The target is a DUF6922 domain-containing protein, with this sequence: MVERMLKPGDKLPKKLRSLFWDYDLEAIDLEEDKVLIIRRVLSRGSVEDLKWLRRTIGDEEIKGFLLKTKGRGIEKRRLRFYGVIFGLPDKKVREWLKDPSRRIWDERCRG

Our starting antibody Fv, numbered sequentially along each chain, is: VH: EVQLLESGGGLVQPGGSLRLSCAASGLTYKHSSMTWVRQAPGKGLEWVSGINSKGDQIYYADSVKGRFTISRDNSKNTLYLQMNSLRAEDTAVYYCAKLHHTYPSIYYWGQGTLVTVSS VL: DIQMTQSPSSLSASVGDRVTITCRSSQGTFDNLAWYQQKPEKAPQSLIYAAYFLHSGVPSRFSGSGSGTDFTLTISNLQPEDFATYYCQQDLNRVLTFGGGTKVEIK

Predicted structure:
């Protein structure tokens, strides 16, 4: 049994504050809001934010997020970079980048 | 352990009033957006009303607007639904629910309280 | 106004079956669709949020898929405790809208 890194009530580090400008930071719960946190860090986070995410959430769960969402909402250069880091097959990432359904996500402003 | 426990349901005549309460425990209530969802006997789920954590953003379904008032008391960890001008079609089990912090979906459900409106 | 169409309205299945339930929205979503399970005489329970992600404690035989206007809940290897009614839900401007429900019954 792998020990869980996140528990109900665990707080968002203050250094991630700018990624969550549209939320009350004290209300964000690391366990409950894990998917939002992954998406924001992957979409807009710095390299230091990504290192924090990998330590806190773990690579397997981040990879799972990418596989489930097919990288929608993540800019193409970032997605290629994550493909290398998390061991996603290059063919799969290229298929995702060609999928017309991505356009809706790429054209919308979403947090 | 998170618990949401509704109370105040019962039998009331058309045109009457009833006040539902929901006691919350095991969560940080002051940071939680809350909602009421109802289910008429043998029917599906129907959203009734919602309130944000501070209580300054409030929303109602068209079917209850002007008759129902949602409110909260963060010092008592309690959600309320004041129901006035009740009609037979308001007969349902009423569920208190806590929304996700960041997604428009329900994270915790209460057990429900039955409201019956009949002559 | 969002209109949610859930299909089928009911289905009969055996333990071990794979079942799929669909939910269609009159307007596109940003994958904010949720799924709930309700057993007879019980309150609903949260199953899936953000189209794909299991609520805490939900078995991995449940999965969500889809995007835009068309979403699917899949139950693989159906178990006796999975016979229930399933509801989808999304929002528009913080108004929640539920699908009509799908009752999964023992064949």
């Amino acid at each position: 049994m792998v020990e869980r890194m996140l528990k109900p009530g665990d707080k968002l580090p203050k250094k991630l504050r700018s990624l969550f400008w549209d939320y009350d930071l004290e209300a964000i719960d690391l366990e409950e809001d894990k998917v939002l946190i992954i998406r924001r860090v992957l979409s807009r986070g710095s390299v230091e934010d990504l290192k924090w995410l990998r330590r806190t959430i773990g690579d397997e769960e981040i990879k799972g997020f990418l596989l489930k969402t097919k990288g929608r909402g993540i800019e193409k250069r970032r997605l290629r970079f994550y493909g290398v880091i998390f061991g996603l097959p290059d063919k799969k990432v290229r298929e995702w980048l060609k999928d017309p359904s991505r356009r809706i996500w790429d054209e919308r402003c979403r947090g | 352990e998170v618990q949401l426990l509704e109370s105040g349901g019962g039998l009331v005549q058309p045109g009457g009033s009833l006040r539902l309460s929901c006691a919350a425990s095991g969560l940080t209530y002051k940071h939680s957006s809350m909602t009421w969802v109802r289910q008429a006997p043998g029917k599906g789920l129907e959203w009734v009303s919602g309130i944000n954590s501070k209580g300054d953003q409030i929303y109602y379904a068209d079917s209850v607007k002007g008759r129902f008032t949602i409110s909260r008391d963060n010092s008592k960890n309690t959600l309320y639904l004041q129901m006035n001008s009740l009609r037979a079609e308001d007969t349902a089990v009423y569920y208190c629910a806590k929304l996700h912090h960041t997604y428009p979906s329900i994270y915790y459900w209460g057990q429900g309280t039955l409201v019956t409106v009949s002559s | 106004d969002i209109q949610m169409t859930q299909s089928p309205s009911s289905l009969s299945a055996s333990v071990g079956d794979r079942v799929t339930i669909t939910c269609r929205s009159s307007q596109g979503t940003f994958d904010n669709l949720a799924w709930y399970q309700q057993k007879p005489e019980k309150a609903p329970q949260s199953l899936i949020y953000a189209a794909y992600f299991l609520h805490s404690g939900v078995p991995s035989r449940f999965s969500g898929s889809g995007s835009g206007t068309d979403f699917t809940l899949t139950i693989s290897n159906l178990q006796p405790e999975d016979f229930a009614t399933y509801y989808c839900q999304q929002d528009l401007n913080r108004v929640l809208t539920f699908g009509g429900g799908t009752k999964v019954e023992i064949k």

Every structure and outcome here comes from a model's predictions, compared between designs, and nothing has been measured.

Round one makes three mutations: heavy-chain H31Y and Y103M, and light-chain Y52E. Going in, His31 rests against the target's Glu26 and Ala27, Tyr103 grazes its Val35, and Tyr52 lies along its Lys68 and hydrogen-bonds to its Arg72. The variant is predicted to bind far worse. The model cannot place it with confidence, so we have no new contacts to read and no way to apportion blame.

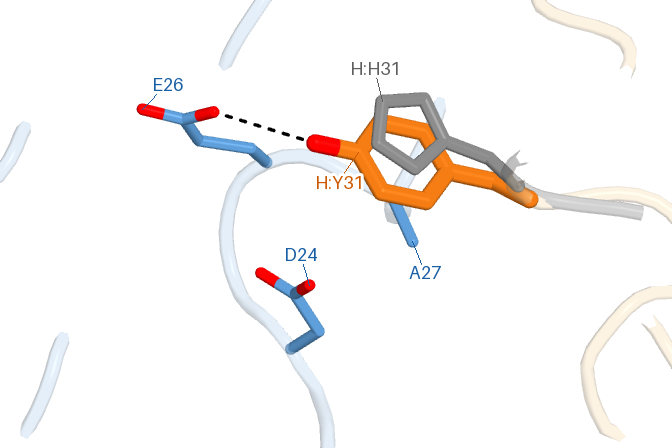
Heavy-chain H31Y near the target's Asp24, Glu26 and Ala27, with the old side chain gray, the new one orange and target residues blue. Only one of the repeated predictions is pictured each time, with dashes for its possible hydrogen bonds; the text follows the consensus of the predictions, so the two can differ.

Round two tries light-chain F53S alone. This CDR-L2 phenylalanine sits against the target's Val35, Phe65 and Lys68. The predicted effect is strongly negative, and again no reliable pose emerges. A small, polar serine probably cannot cover the greasy surface formed by valine, phenylalanine and the stem of a lysine. The starting design remains the running best.

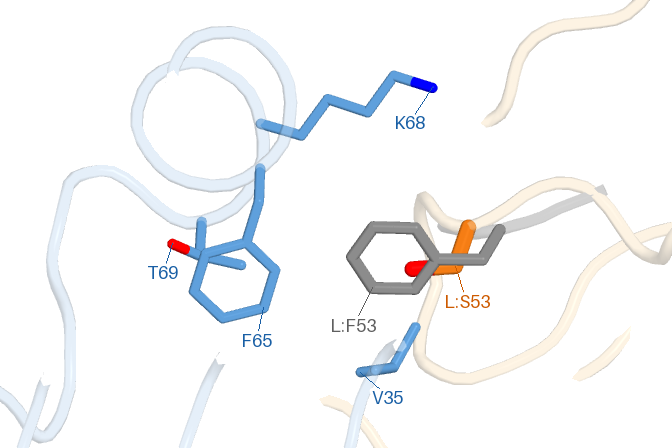
Light-chain F53S with the target's Val35, Phe65, Lys68 and Thr69.

In round three we combine heavy-chain H101Y with light-chain F30D and Y52L. His101, in CDR-H3, touches the target's Ala27 and hydrogen-bonds to Glu32 and Asp33. Phe30 leans on the target's Trp105 and Arg108, and Tyr52 contacts Lys68 and Arg72. This design is predicted to bind better, and all three mutations enter the running best.

Tyr101 now nestles against the target's Tyr23, Ala27 and Ile28 and hydrogen-bonds to the backbone of Asp24. On the light chain, Asp30 has no lasting contact, while Leu52 keeps only Lys68. It is tempting to credit the tyrosine, whose ring and hydroxyl suit a nonpolar patch with a polar edge, but the three changes arrive together.

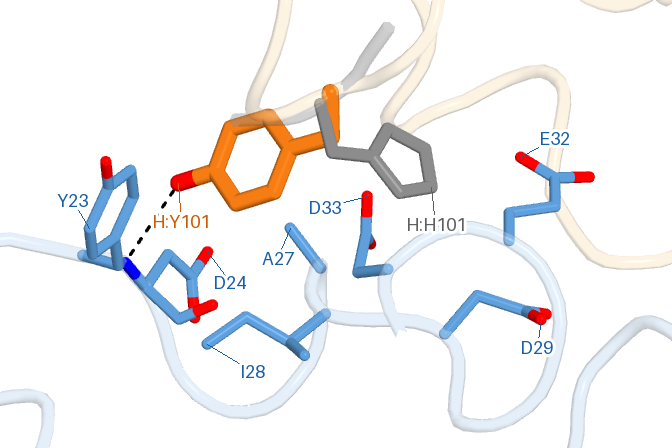
Heavy-chain H101Y among the target's Tyr23, Asp24, Ala27, Ile28, Glu32 and Asp33.

Round four removes a hydroxyl with heavy-chain Y103F, where the tyrosine lies against the target's Val35. The variant ranks about the same and is not kept. Phenylalanine preserves that contact, although heavy-chain His31 loses touch with the target's Glu26. The hydroxyl seems dispensable here.

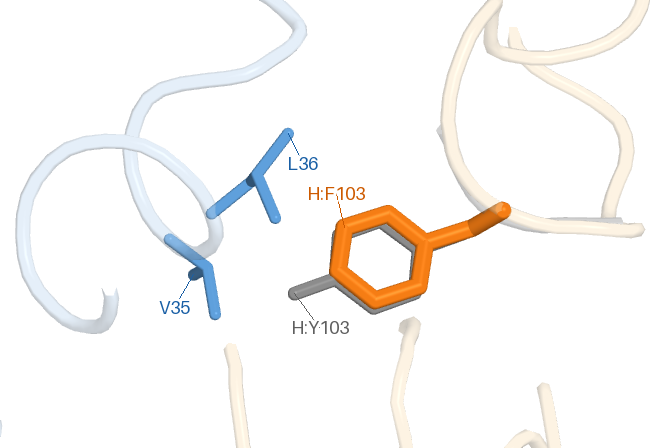
Heavy-chain Y103F beside the target's Val35 and Leu36.

Round five returns to light-chain Phe53, still seated on the target's Val35, Phe65 and Lys68, with F53L. By the model, this variant is much less likely to bind, and its position on the target is uncertain. Leucine is hydrophobic too, so greasiness alone appears insufficient. Taken with the serine, this suggests that the patch needs the size or flat face of the ring.

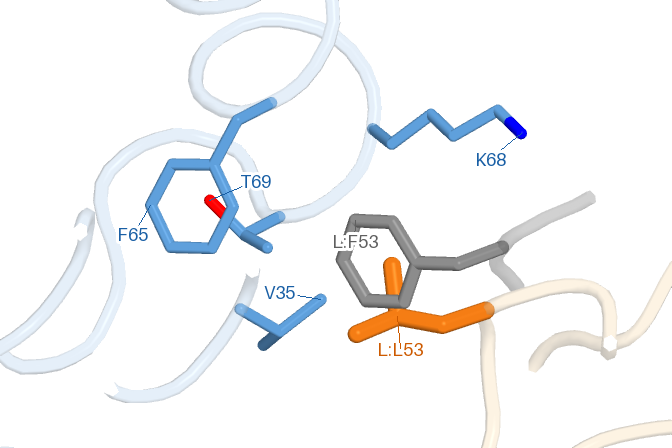
Light-chain F53L with the target's Val35, Phe65, Lys68 and Thr69.

For round six, heavy-chain Y101Q joins light-chain D31E and L52R. Tyr101 holds the target's Tyr23, Ala27, Ile28 and Asp24 backbone, Asp31 has no consistent partner, and Leu52 touches the target's Lys68. Together they are predicted to impair binding severely, leaving no trustworthy pose. Losing the ring could be costly, as could putting arginine beside a lysine, but we cannot separate the two.

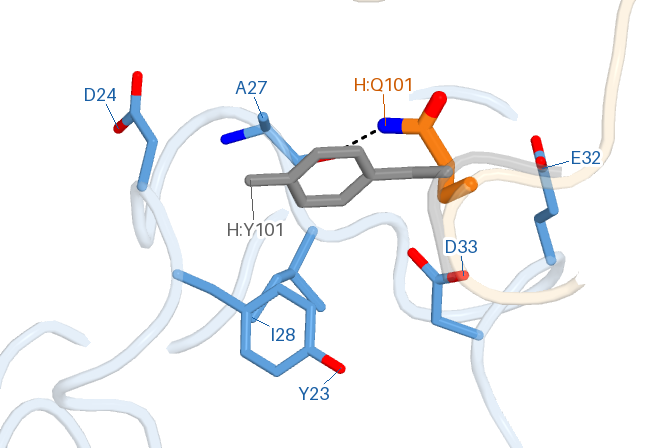
Heavy-chain Y101Q near the target's Tyr23, Asp24, Ala27 and Ile28.

Round seven brings heavy-chain Y101L and Y108R, plus light-chain F53V. Tyr101 and Phe53 occupy the patches we just saw, and Tyr108 only brushes the target's Glu32. The design ranks far worse, and the model settles on no convincing arrangement. Given the earlier substitutions of Phe53, the valine might be enough to explain this, though the other mutations may contribute.

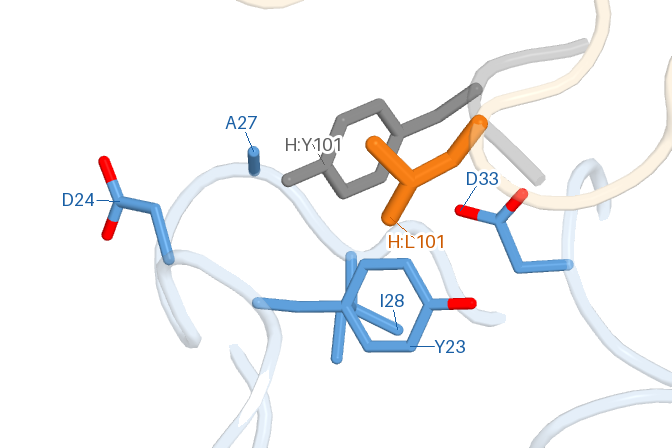
Heavy-chain Y101L near the target's Tyr23, Asp24, Ala27, Ile28 and Asp33.

Round eight is heavy-chain H100I, replacing a histidine that hydrogen-bonds to the backbone of the target's Glu32. The predicted effect is positive, so Ile100 joins the running best. The isoleucine itself only skims the target's Glu32 and Asp33, but heavy-chain Thr102 gains a backbone hydrogen bond to Asp33. The benefit may be indirect, with a compact, branched side chain helping CDR-H3 take up a better shape.

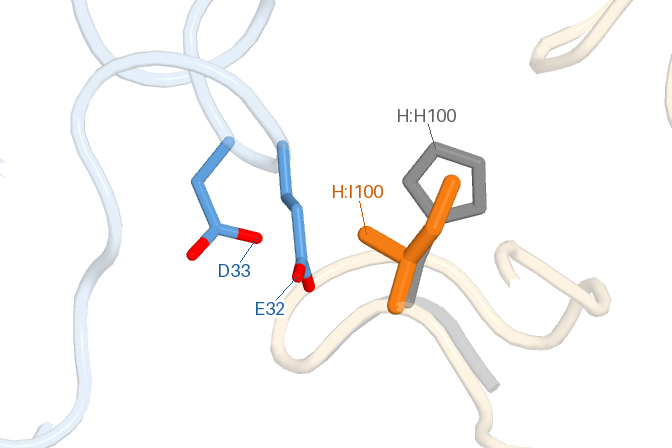
Heavy-chain H100I beside the target's Glu32 and Asp33.

In round nine we have heavy-chain Y101L and T102N with light-chain D31W. Tyr101 has its usual partners. Thr102 fits against the target's Tyr23, Asp33 and Leu36, hydrogen-bonding to Asp33, and Asp31 now touches the target's Trp105. Binding is predicted to be much worse.

The whole pose shifts. Leu101 touches the target's Tyr23, Ile28 and Asp33 but lacks the bond to Asp24. Asn102 keeps Leu36 and bonds to Tyr23 in place of Asp33, while Trp31 spreads over the target's Arg39, Thr69 and Trp105. The new contacts apparently fail to repay the lost hydrogen bonds, although no single mutation can be blamed.

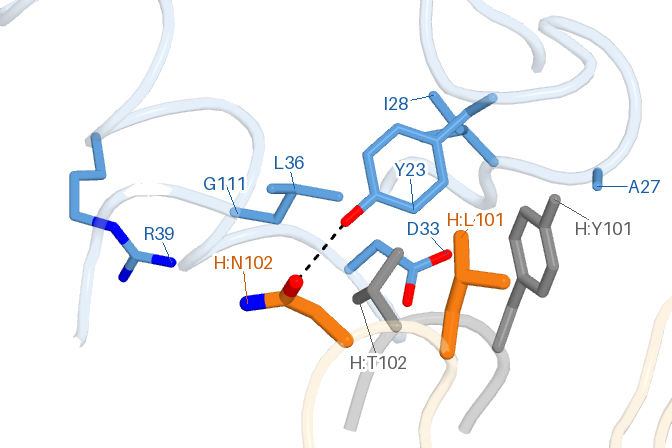
Heavy-chain Y101L and T102N with the target's Tyr23, Ala27, Ile28, Asp33 and Leu36.

Round ten tests heavy-chain I100W, where isoleucine makes only glancing contact with the target's Glu32 and Asp33. This one ranks far worse. Tryptophan touches those residues just as lightly, and the losses show up elsewhere on the heavy chain: Thr102 gives up its backbone bond to the target's Asp33, Tyr103 leaves Val35, and His31 leaves Glu26. The bulky ring probably disturbs the loop, which fits the idea that position 100 acts through its neighbors.

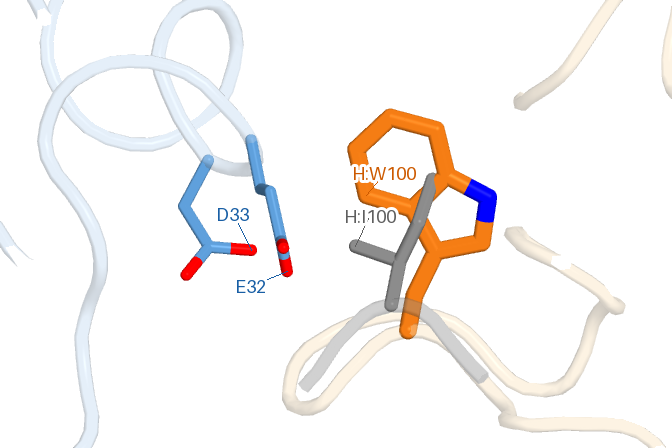
Heavy-chain I100W beside the target's Glu32 and Asp33.

Round eleven moves to CDR-H2 with heavy-chain S53Y, at a serine with no persistent target contact. The mutation is predicted to improve binding, and we carry it forward. Tyr53 hydrogen-bonds to the target's Asp24 and rests on Ala27, while heavy-chain His31 gains a hydrogen bond to the backbone of Glu26. Tyrosine seems to span a gap that serine could not, offering its hydroxyl to the acid and its ring to the alanine.

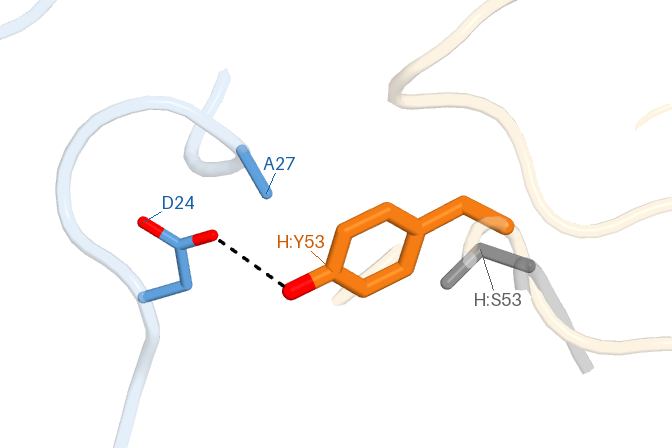
Heavy-chain S53Y with the target's Asp24 and Ala27.

Round twelve combines heavy-chain T102S and Y107N with light-chain N32Y. Thr102 contacts the target's Tyr23, Asp33 and Leu36, Tyr107 bonds to its Glu31 and lies against Glu32, and Asn32 has no regular partner. Predicted binding is essentially unchanged, so the running best stands.

Ser102 loses Tyr23 but retains Leu36 and the hydrogen bonds to Asp33. Asn107 bonds to Glu32 instead of Glu31, and Tyr32 finds nothing to hold, while light-chain Phe53 adds the target's Thr69. Keeping the Asp33 bonds may be why serine is tolerated, though gains and losses could also be cancelling.

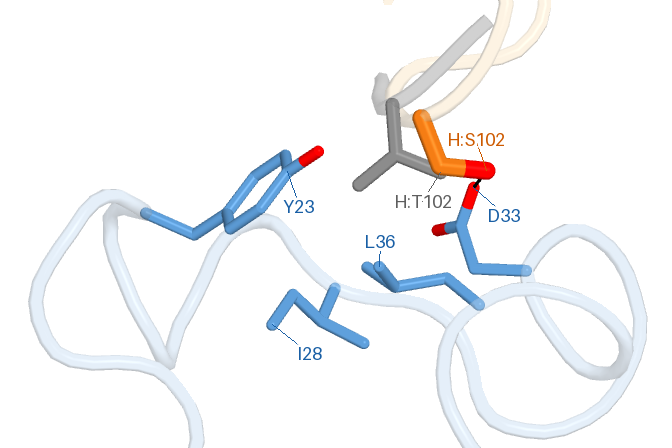
Heavy-chain T102S with the target's Tyr23, Ile28, Asp33 and Leu36.

Round thirteen makes heavy-chain Y103L and Y108H along with light-chain F53K. Tyr103 covers the target's Val35 and Leu36, Tyr108 grazes its Pro8 and Glu32, and Phe53 sits on Val35, Phe65 and Lys68. The model finds this design far less likely to bind and cannot position it reliably. Putting a positive charge on a greasy patch beside Lys68 is a plausible cause, but it is not tested alone.

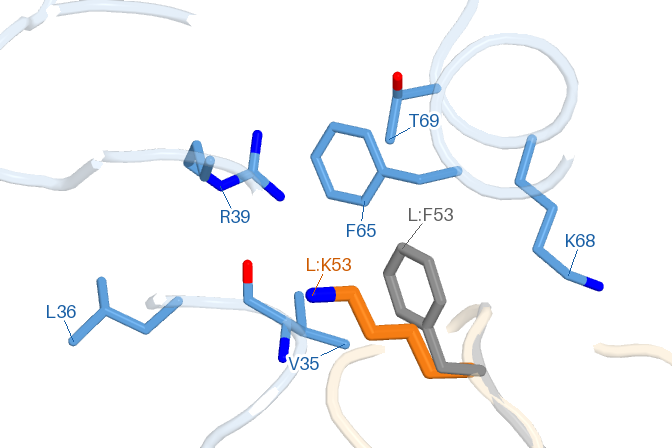
Light-chain F53K, laid onto the earlier design's pose, near the target's Val35, Phe65, Lys68 and Thr69.

Round fourteen is heavy-chain L99N, at a leucine just within reach of the target's Glu32. The predicted effect is negative. Asparagine makes the same faint contact, so the interface offers no explanation. Perhaps leucine helps support the loop from within.

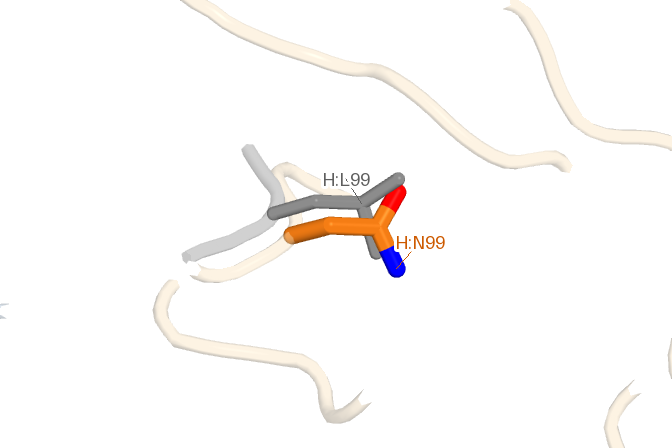
Heavy-chain L99N, with no target residue close enough to be drawn.

In round fifteen, heavy-chain P104R replaces a proline that has no stable contact with the target. The two designs rank about equally, and we keep the proline. Arginine finds no partner either, suggesting that this position has little say in the interface.

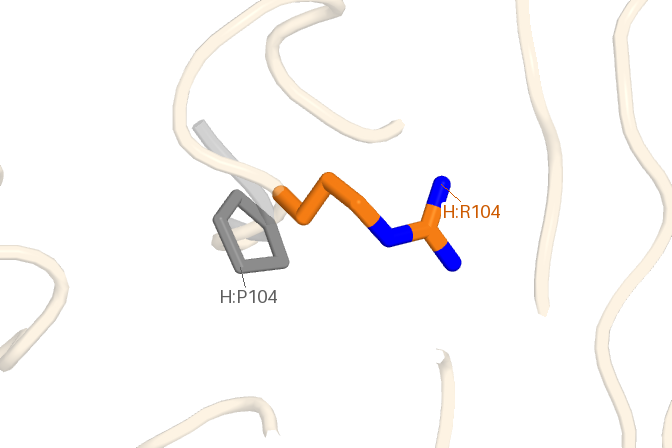
Heavy-chain P104R, with no target residue near enough to be shown.

Round sixteen tries heavy-chain T102Y, where threonine tucks against the target's Tyr23 and Leu36 and hydrogen-bonds to Asp33. The variant is predicted to bind worse. Tyrosine still touches Tyr23 and Leu36, but Asp33 is lost. Serine kept that link and asparagine did not, so a short side chain bearing a hydroxyl appears to fit best.

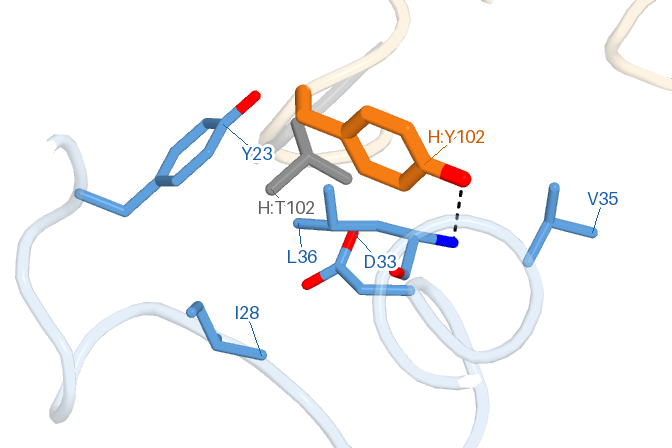
Heavy-chain T102Y with the target's Tyr23, Ile28, Asp33, Val35 and Leu36.

The best design overall is therefore the one from round eleven, carrying heavy-chain S53Y, H100I and H101Y and light-chain F30D and Y52L. It ranks far better than the start, with moderate confidence in its predicted interface. Its sequence is: VH: EVQLLESGGGLVQPGGSLRLSCAASGLTYKHSSMTWVRQAPGKGLEWVSGINYKGDQIYYADSVKGRFTISRDNSKNTLYLQMNSLRAEDTAVYYCAKLIYTYPSIYYWGQGTLVTVSS VL: DIQMTQSPSSLSASVGDRVTITCRSSQGTDDNLAWYQQKPEKAPQSLIYAALFLHSGVPSRFSGSGSGTDFTLTISNLQPEDFATYYCQQDLNRVLTFGGGTKVEIK

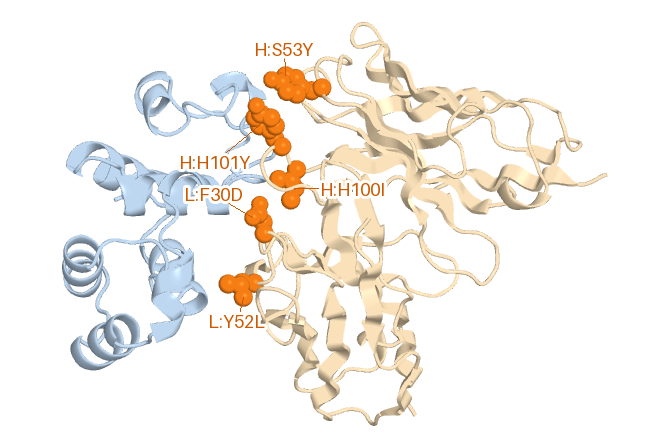
The whole final complex, with the target pale blue, the binder pale orange and side chains that differ from the start as orange spheres.

So what does this target want? The predictions favor aromatic rings on its nonpolar patches. Light-chain Phe53 on the target's Val35, Phe65 and Lys68 is the clearest case, since every design replacing it ranks far worse. Heavy-chain position 103 covers the target's Val35 and Leu36, and either tyrosine or phenylalanine appears to serve. Around the target's Tyr23, Asp24, Ala27 and Ile28, the model favors heavy-chain tyrosines that both pack and hydrogen-bond, at 53 and probably at 101, although 101 is never changed alone.

For the target's acidic stretch, the favored design supplies polar partners from the heavy chain: Tyr107 for Glu31, a Lys98 salt bridge for Glu32, and a small hydroxyl-bearing residue at 102 for Asp33. Behind them, it keeps leucine at 99 and isoleucine at 100, which hardly touch the target but may shape the loop. The predictions argue against bulky rings at heavy-chain 100 or 102, asparagine at heavy-chain 99, and giving up the ring at light-chain 53, even for another hydrophobic side chain.